Designing an antibody Fv against a YciI family protein

The binder covers a mostly helical surface of a YciI family protein from Solirubrobacterales. Acidic side chains and arginines crowd one part of this surface, while another offers small, hydrophobic and aromatic residues. All structures and binding effects described here are inferred by computation, and none is measured.

Target sequence: MFVLSLTYIVDLEEVDRVRDDHLAWISTQYEAGRFIASGPKVPRTGGVILAKAMPRDELDEVIASDPFTREGIATYNVAQFTATTTADELAALQERV

Starting heavy and light variable domains: VH: QVQLVESGGGVVQPGRSLRLSCAASGFLFQFFDMHWVRQTPDRGLEWVAIIWADIDKEFYADSVKGRFTISRDNYKNTLYLQMNSLRAEDTAVYFCARLGGPTGSVNSESYWGQGTLVTVSS VL: DIQMTQSPSTLSASVGDRVTITCRASQSISSYLAWYQQKPGKAPKLLIYKASNLQTGVPSRFSGSGSGTEFTLTISGLQPDDFVTYYCLQRYKGYTFGQGTKVEIK

Backbone model:
């Protein structure tokens, strides 16, 4: 699984202008079954996306297609982990080493 | 099936206040930006206000800024418009709307209520 | 607020005609423009999003083009149900509708 930490590199007014495009992109990724949860950081310095396991080259293409990446709004930090343990209701996300 | 039902319209004198409500059902209201839009036969559609779903932000048309306040209660699935210092030019049918996103997905579809009439007349 | 000037205000045409409706923005709005159709007594319906993309379920006779300050909606081969009112909406900074175009039967 992946934790995607987005950091804004422009003023919030510029973030807000591209927000609708980014949220539409977010919606397409949920429809494709790639994303589990996402939202703005507190304080509002960026966002976090929790993504299912996928090949790293597929993830890189997904990140490159984000309007926030293409418009220079945010940068991604990627943490990959193996979800060996989950809450009971999320057992379908469990991964083996 | 998405439903939006406005209420609270009526006839009021200039300078008075009204509060409109919009009951939402058939979708996860808390995940969507919500809008108020008004319409008259001679001026057509006029956007009034938006409240964001994910961040505590509201934006207003210049014509209503400082007089109108948009708000939402995600527990009650209800959108509100508080209209203060009403003027004759605020006379319109007021729609609650989910305008849709900038993409062709099913989440980008627009949904509107039936509208509620506000008449501001001496 | 960004001003949207929509023309013509009224357009007379016949079934099967090709018509073009124009919106002009007071400043660049990139491609953040939508087109809506409104039938009498009905809520507006989204036709075109992001200047040129057809909304799901909208007939292919509708098309949009433009960027920056000038945008067009084209209806190729008008049908009886198309003789209604059309609005553009900018959503680049705030939201502004054009004043509308009524398409009438000749």

Numbering is sequential along each chain and follows no antibody scheme. Binder residues are marked heavy or light. At the start, heavy Asp33 and Asp54 form salt bridges with target Arg19, while light Arg91 pairs with target Asp20 and light Lys93 with target Glu13. Each trial applies its swaps to the running best, initially this starting design.

Q: What do heavy Asp33Ser and Lys57Glu do?

A: Together they are predicted to strengthen binding, and both enter the running best. Heavy Ser33 gives up the salt bridge to target Arg19 but replaces a repulsion from target Asp20 with a hydrogen bond. Heavy Glu57 makes no lasting contact, whereas the lysine paired with target Asp16 and sat near the positive target Arg44. The pose also shifts: heavy Leu28 meets target Glu31, heavy Phe31 meets target Ile26 and Ser27, and light Tyr32 and Lys50 leave target Asp21. Charge relief and new packing may both contribute.

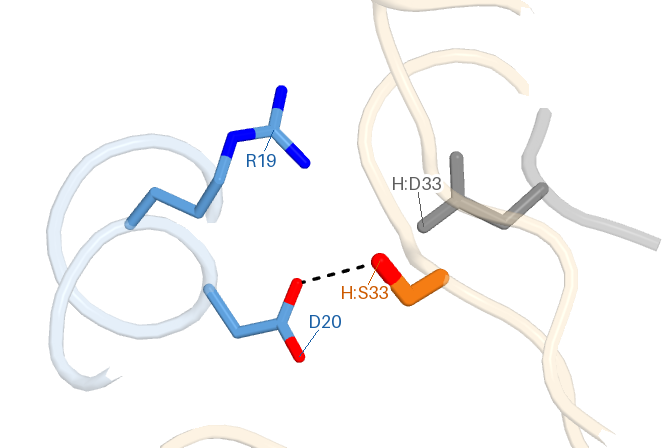
Heavy Asp33Ser beside target Arg19 and Asp20, with the old side chain gray, the new one orange and target residues blue. Each close-up shows one of several predicted models, with close polar atoms joined by dashes; a bond that most other predictions lack is treated as absent in the text.

Q: How do heavy Ser33Asp, Trp52Arg and Asn107Asp fare?

A: They score far below the running best. Heavy Asp33 regains both its bridge to target Arg19 and its repulsion from target Asp20, which now pairs with light Arg91. Heavy Arg52 lies against target Asp16 and Arg19 as the tryptophan did, attracting the first and repelling the second. Heavy Asp107 loses target Ala24 and a hydrogen bond to target Ser27, and heavy Ser105 stops bonding to target Asp21. These costs may outweigh the new salt bridges.

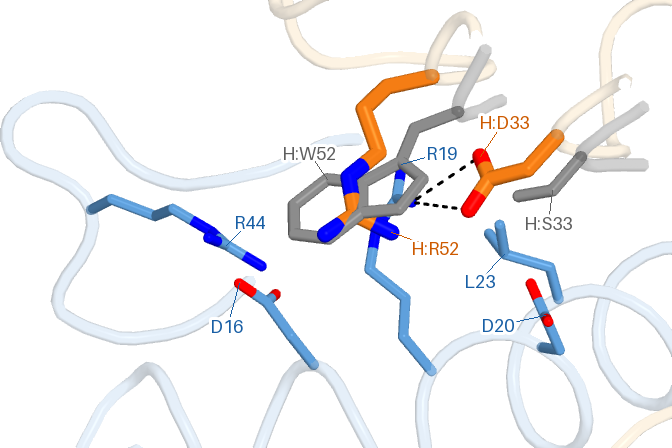
Heavy Trp52Arg and Ser33Asp with target Asp16, Arg19, Asp20, Leu23 and Arg44.

Q: What follows from heavy Val106Gly and Asn107Ser?

A: Predicted binding is about unchanged, and the running best stays. Heavy Val106 rested on target Thr28, while heavy Asn107 touched target Ala24 and Thr28 and hydrogen-bonded to target Ser27. Their smaller replacements only graze the surface, and heavy Ser105 loses target Asp21. These contacts seem dispensable here, or something unseen compensates.

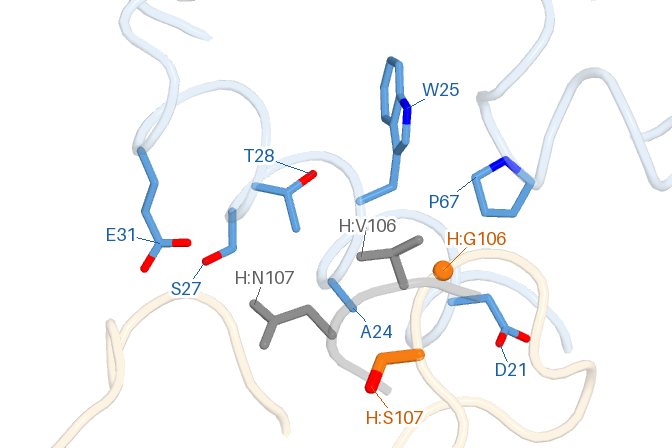
Heavy Val106Gly and Asn107Ser near target Asp21, Ala24, Ser27 and Thr28.

Q: What about heavy Phe32Leu, Ser33Asp and Gly101Asp?

A: This set is predicted to weaken binding greatly. Heavy Leu32 keeps the ring's contact with target Ala24 but loses target Ser27. Heavy Asp33 bridges to target Arg19 but approaches target Asp20, and heavy Asp101 presses against target Asp21, which the glycine only brushed. Adding acids beside an acidic pair is a plausible cost, though no swap is isolated.

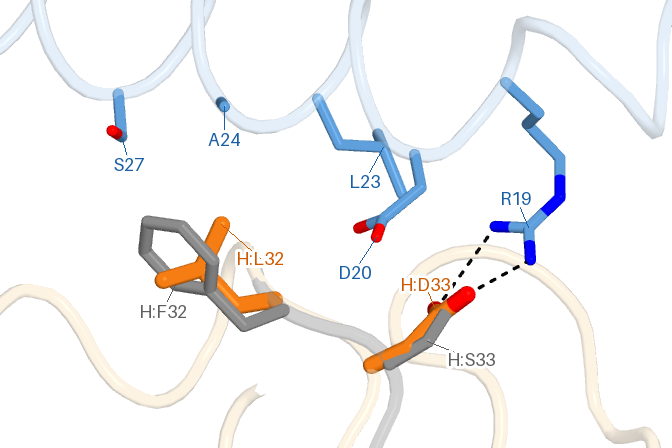
Heavy Ser33Asp and Phe32Leu with target Arg19, Asp20, Leu23, Ala24 and Ser27.

Q: How does the design respond to heavy Phe31Gly and Asp54Arg?

A: It scores far below the running best. The variant cannot be placed reliably on the target, so its contacts are unknown. Previously heavy Phe31 lay against target Ile26, Ser27 and Tyr30, and heavy Asp54 paired with target Arg19. Removing the ring and reversing the charge could each be damaging.

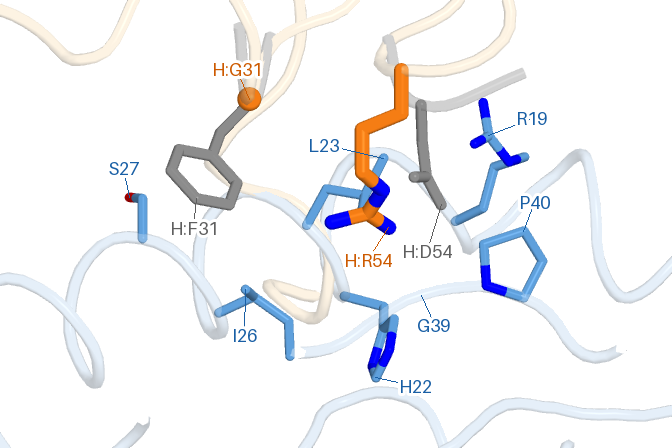
Heavy Asp54Arg and Phe31Gly, overlaid on the earlier pose, near target Arg19, Leu23, Ile26 and Ser27.

Q: What happens with heavy Phe32Tyr and light Tyr32Glu?

A: The pair is predicted to weaken binding. Heavy Tyr32 preserves the packing against target Ala24 and Ser27, but light Glu32 loses the tyrosine's contact with target Arg17 and forms no salt bridge in return. Heavy Asn107 also drops its hydrogen bond to target Ser27. An opposite charge, it appears, need not replace a ring lying against an arginine.

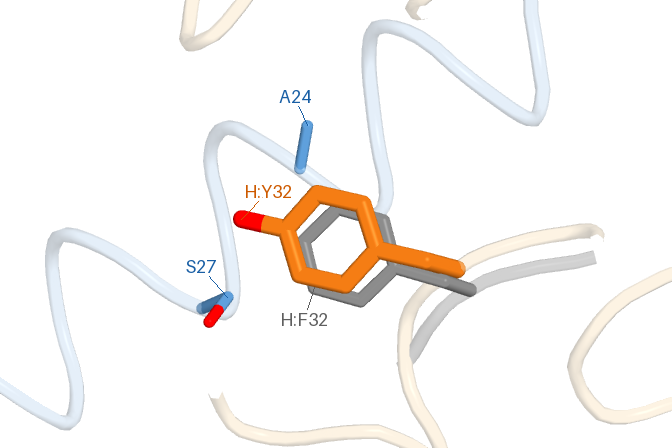
Heavy Phe32Tyr beside target Ala24 and Ser27.

Q: Where do heavy Phe32Arg, Gly101Ile and Ser105Asn lead?

A: The trial scores below the running best. Heavy Arg32 keeps target Ala24 but loses target Ser27. Heavy Ile101 gains packing against target Asp21, while heavy Asn105 abandons the serine's hydrogen bonds to that residue and its contact with target Pro67. The added bulk probably does not repay these losses.

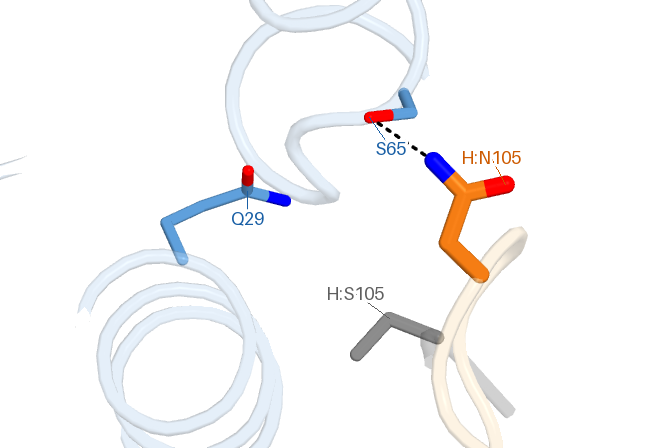
Heavy Ser105Asn near target Gln29 and Ser65, with the old binder overlaid on the new pose.

Q: What is the effect of heavy Trp52Arg and Pro102Glu?

A: They are predicted to strengthen binding, and both carry forward. Heavy Pro102 only skimmed target Arg17 and Asp21, whereas heavy Glu102 makes a backbone hydrogen bond to target Asp21. Proline lacks an amide hydrogen, so replacing it may help the loop engage this acid. Heavy Arg52 loses the tryptophan's packing against target Asp16 and Arg19 and sits near the latter's positive charge, so its contacts explain no gain. Elsewhere heavy Phe31 gains target Leu23, while heavy Ser105 loses target Asp21.

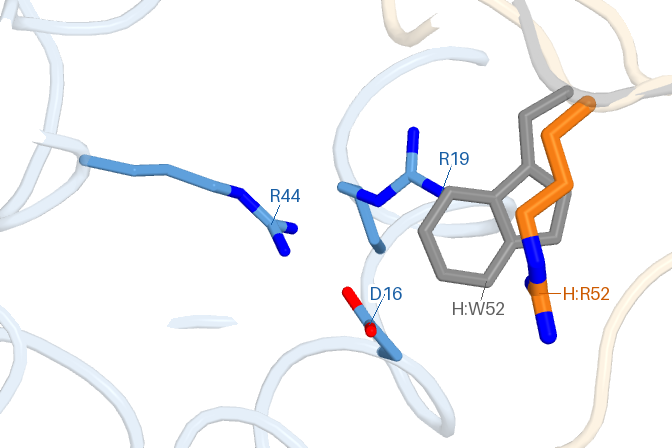
Heavy Trp52Arg among target Asp16, Arg19 and Arg44.

Q: How do heavy Gln30Arg, Ser33Asp and Glu102Ala compare?

A: They score above the running best, and all three are kept. Heavy position 30 makes no stable contact before or after. Heavy Ala102 retains the backbone bond to target Asp21 without bringing a negative charge. Heavy Asp33 exchanges its hydrogen bond to target Asp20 for a repulsion but bridges to target Arg19, and heavy Arg52 now pairs with target Asp16. Heavy Asp33 and Arg52 also appeared together in a much poorer variant, so the accompanying residues evidently matter.

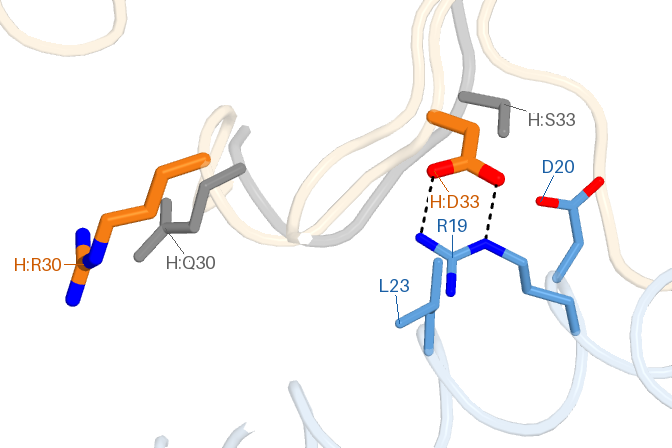
Heavy Ser33Asp and Gln30Arg with target Arg19, Asp20 and Leu23.

Q: What comes of heavy Phe31Ile and light Arg91Leu?

A: Binding is predicted to weaken sharply. Heavy Ile31 keeps target Ile26 but trades target Tyr30 for target Ser27. Light Leu91 cannot maintain the salt bridge to target Asp20 and merely brushes target Arg17. The lost ring, the lost charge or both may be responsible.

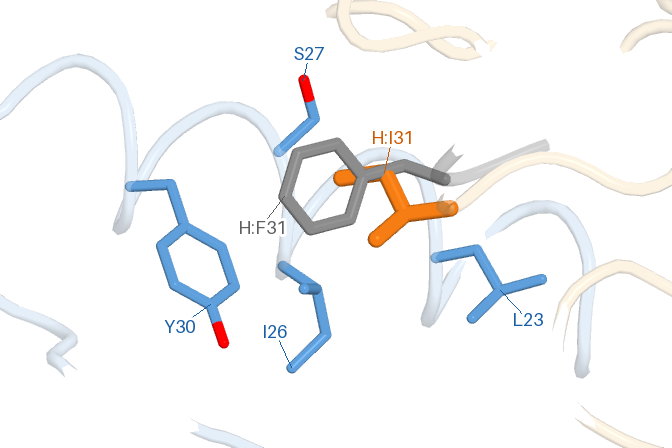
Heavy Phe31Ile with target Leu23, Ile26, Ser27 and Tyr30.

Q: And light Arg91Tyr with light Lys93Asn?

A: The result scores far below the running best. The salt bridges to target Asp20 and Glu13 both vanish, leaving light Tyr91 in faint contact with target Arg17 and light Asn93 without a regular partner. This suggests that the light chain needs positive charge opposite these acids.

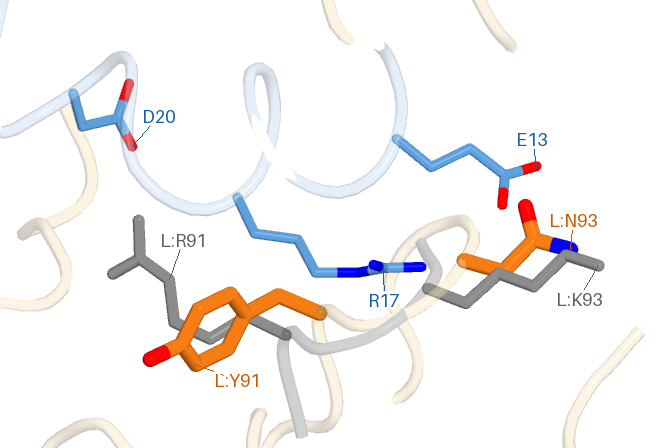
Light Arg91Tyr and Lys93Asn with target Glu13, Arg17 and Asp20.

Q: What do heavy Arg52Trp, Gly101Arg and Ala102Ile change?

A: They are predicted to weaken binding. Heavy Trp52 rests against target Asp16, Arg19 and Arg44 but forfeits the salt bridge to the aspartate. Heavy Arg101 hardly reaches target Asp21, and heavy Ile102 keeps the backbone bond that alanine already supplied. The lost bridge may matter, and the larger loop residues add no evident grip.

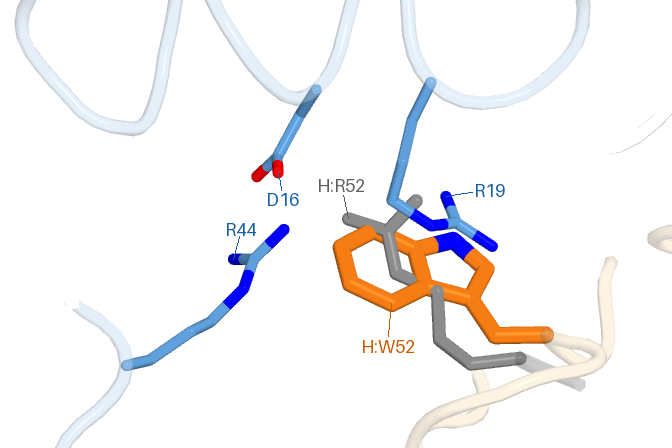
Heavy Arg52Trp among target Asp16, Arg19 and Arg44.

Q: How do heavy Phe31Tyr and Asp54Gln turn out?

A: This pair scores far below the running best. Heavy Tyr31 retains target Ile26 and Tyr30 and adds target Ser27. Heavy Gln54 loses the salt bridge to target Arg19 and the packing against target Pro40, and heavy Arg52 no longer bridges to target Asp16. Since the ring's contacts survive, the missing acid is the likelier cause.

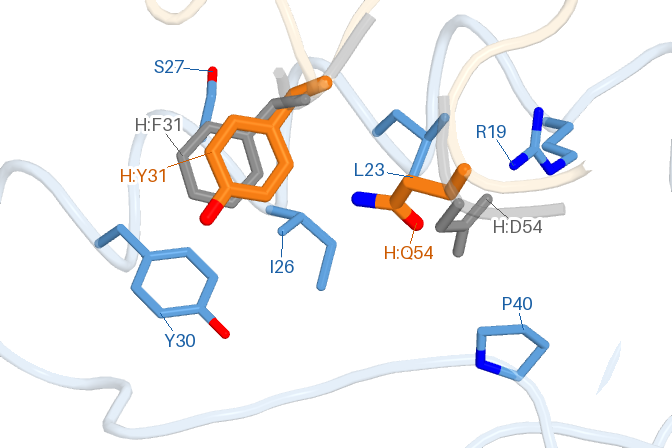
Heavy Phe31Tyr and Asp54Gln near target Arg19, Ile26, Tyr30 and Pro40.

Q: What results from heavy Glu57Gly, Leu99Lys and Gly101Leu?

A: They are predicted to weaken binding substantially. Heavy Gly57 loses a glancing contact with target Arg44, and heavy positions 99 and 101 still only skim target Asp20, so the direct contacts explain little. Elsewhere heavy Ser105 loses its backbone bond to target Asp21, and light Lys93 its bridge to target Glu13. A disturbed loop shape is one possibility.

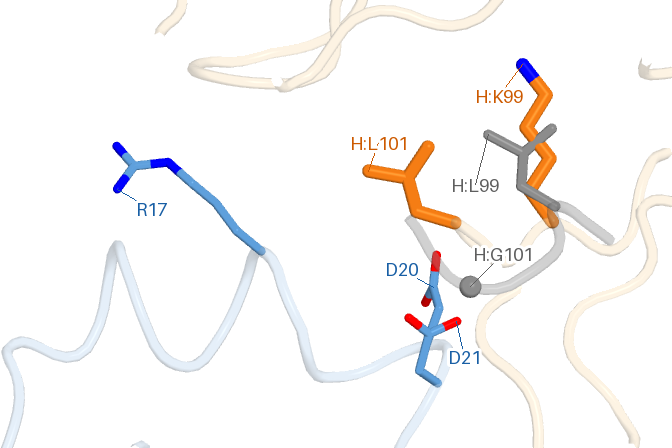
Heavy Gly101Leu and Leu99Lys with target Arg17, Asp20 and Asp21.

Q: What happens with heavy Leu28Gln and Gly100His?

A: The design scores below the running best. Heavy Gln28 keeps target Glu31 and adds a hydrogen bond to the backbone of target Ser27. Heavy His100, like the glycine, scarcely meets target Asp20. The cost may lie elsewhere, as heavy Asp33 loses its bridge to target Arg19 and heavy Arg52 its packing there.

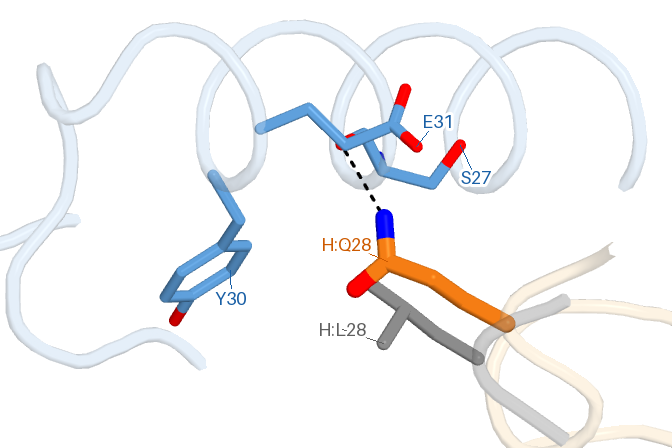
Heavy Leu28Gln beside target Ser27, Tyr30 and Glu31.

Q: How about heavy Leu28Ile and Gly100Val?

A: These swaps are predicted to weaken binding. Heavy Ile28 still touches target Glu31, and heavy Val100 remains at the fringe of target Asp20. However, heavy Arg52 loses its bridge to target Asp16, and both it and heavy Asp33 lose packing against target Arg19. Both trials that replace heavy Gly100 disturb this cluster, hinting at limited room, although both also alter heavy Leu28.

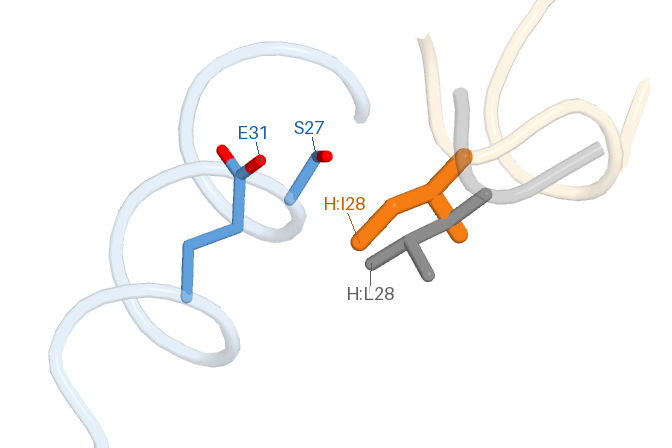
Heavy Leu28Ile beside target Ser27 and Glu31.

The overall best carries heavy Gln30Arg, Trp52Arg, Lys57Glu and Pro102Ala, with heavy Asp33 restored and the light chain unchanged. It scores far above the start, and its interface is predicted with confidence.

Final sequences: VH: QVQLVESGGGVVQPGRSLRLSCAASGFLFRFFDMHWVRQTPDRGLEWVAIIRADIDEEFYADSVKGRFTISRDNYKNTLYLQMNSLRAEDTAVYFCARLGGATGSVNSESYWGQGTLVTVSS VL: DIQMTQSPSTLSASVGDRVTITCRASQSISSYLAWYQQKPGKAPKLLIYKASNLQTGVPSRFSGSGSGTEFTLTISGLQPDDFVTYYCLQRYKGYTFGQGTKVEIK

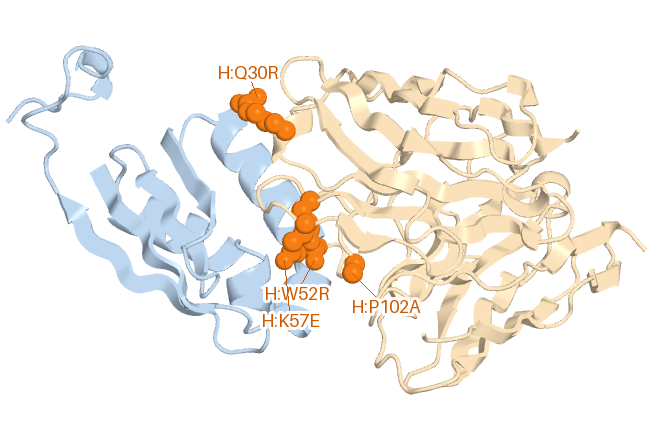
The whole final complex, with the target pale blue, the binder pale orange and side chains that differ from the start as orange spheres.

Against this target, the predictions favor charges matched to particular partners: an acid at heavy 54 for target Arg19, and positive side chains at light 91 and 93 for target Asp20 and Glu13. Heavy Asp33 and Arg52 add bridges to target Arg19 and Asp16, though their value appears to depend on context. Aromatic rings are favored at heavy 31 against target Ile26 and Tyr30, at heavy 32 against target Ala24 and Ser27, and at light 32 against target Arg17.

Around target Asp21, the predictions favor backbone hydrogen bonds from heavy 102 to 105, with alanine sufficient at heavy 102 and glycines kept at heavy 100 and 101. They argue against enlarging those glycines, removing the rings, or neutralizing heavy Asp54 or light Arg91. Because every trial combines swaps, each of these single-position preferences remains an inference.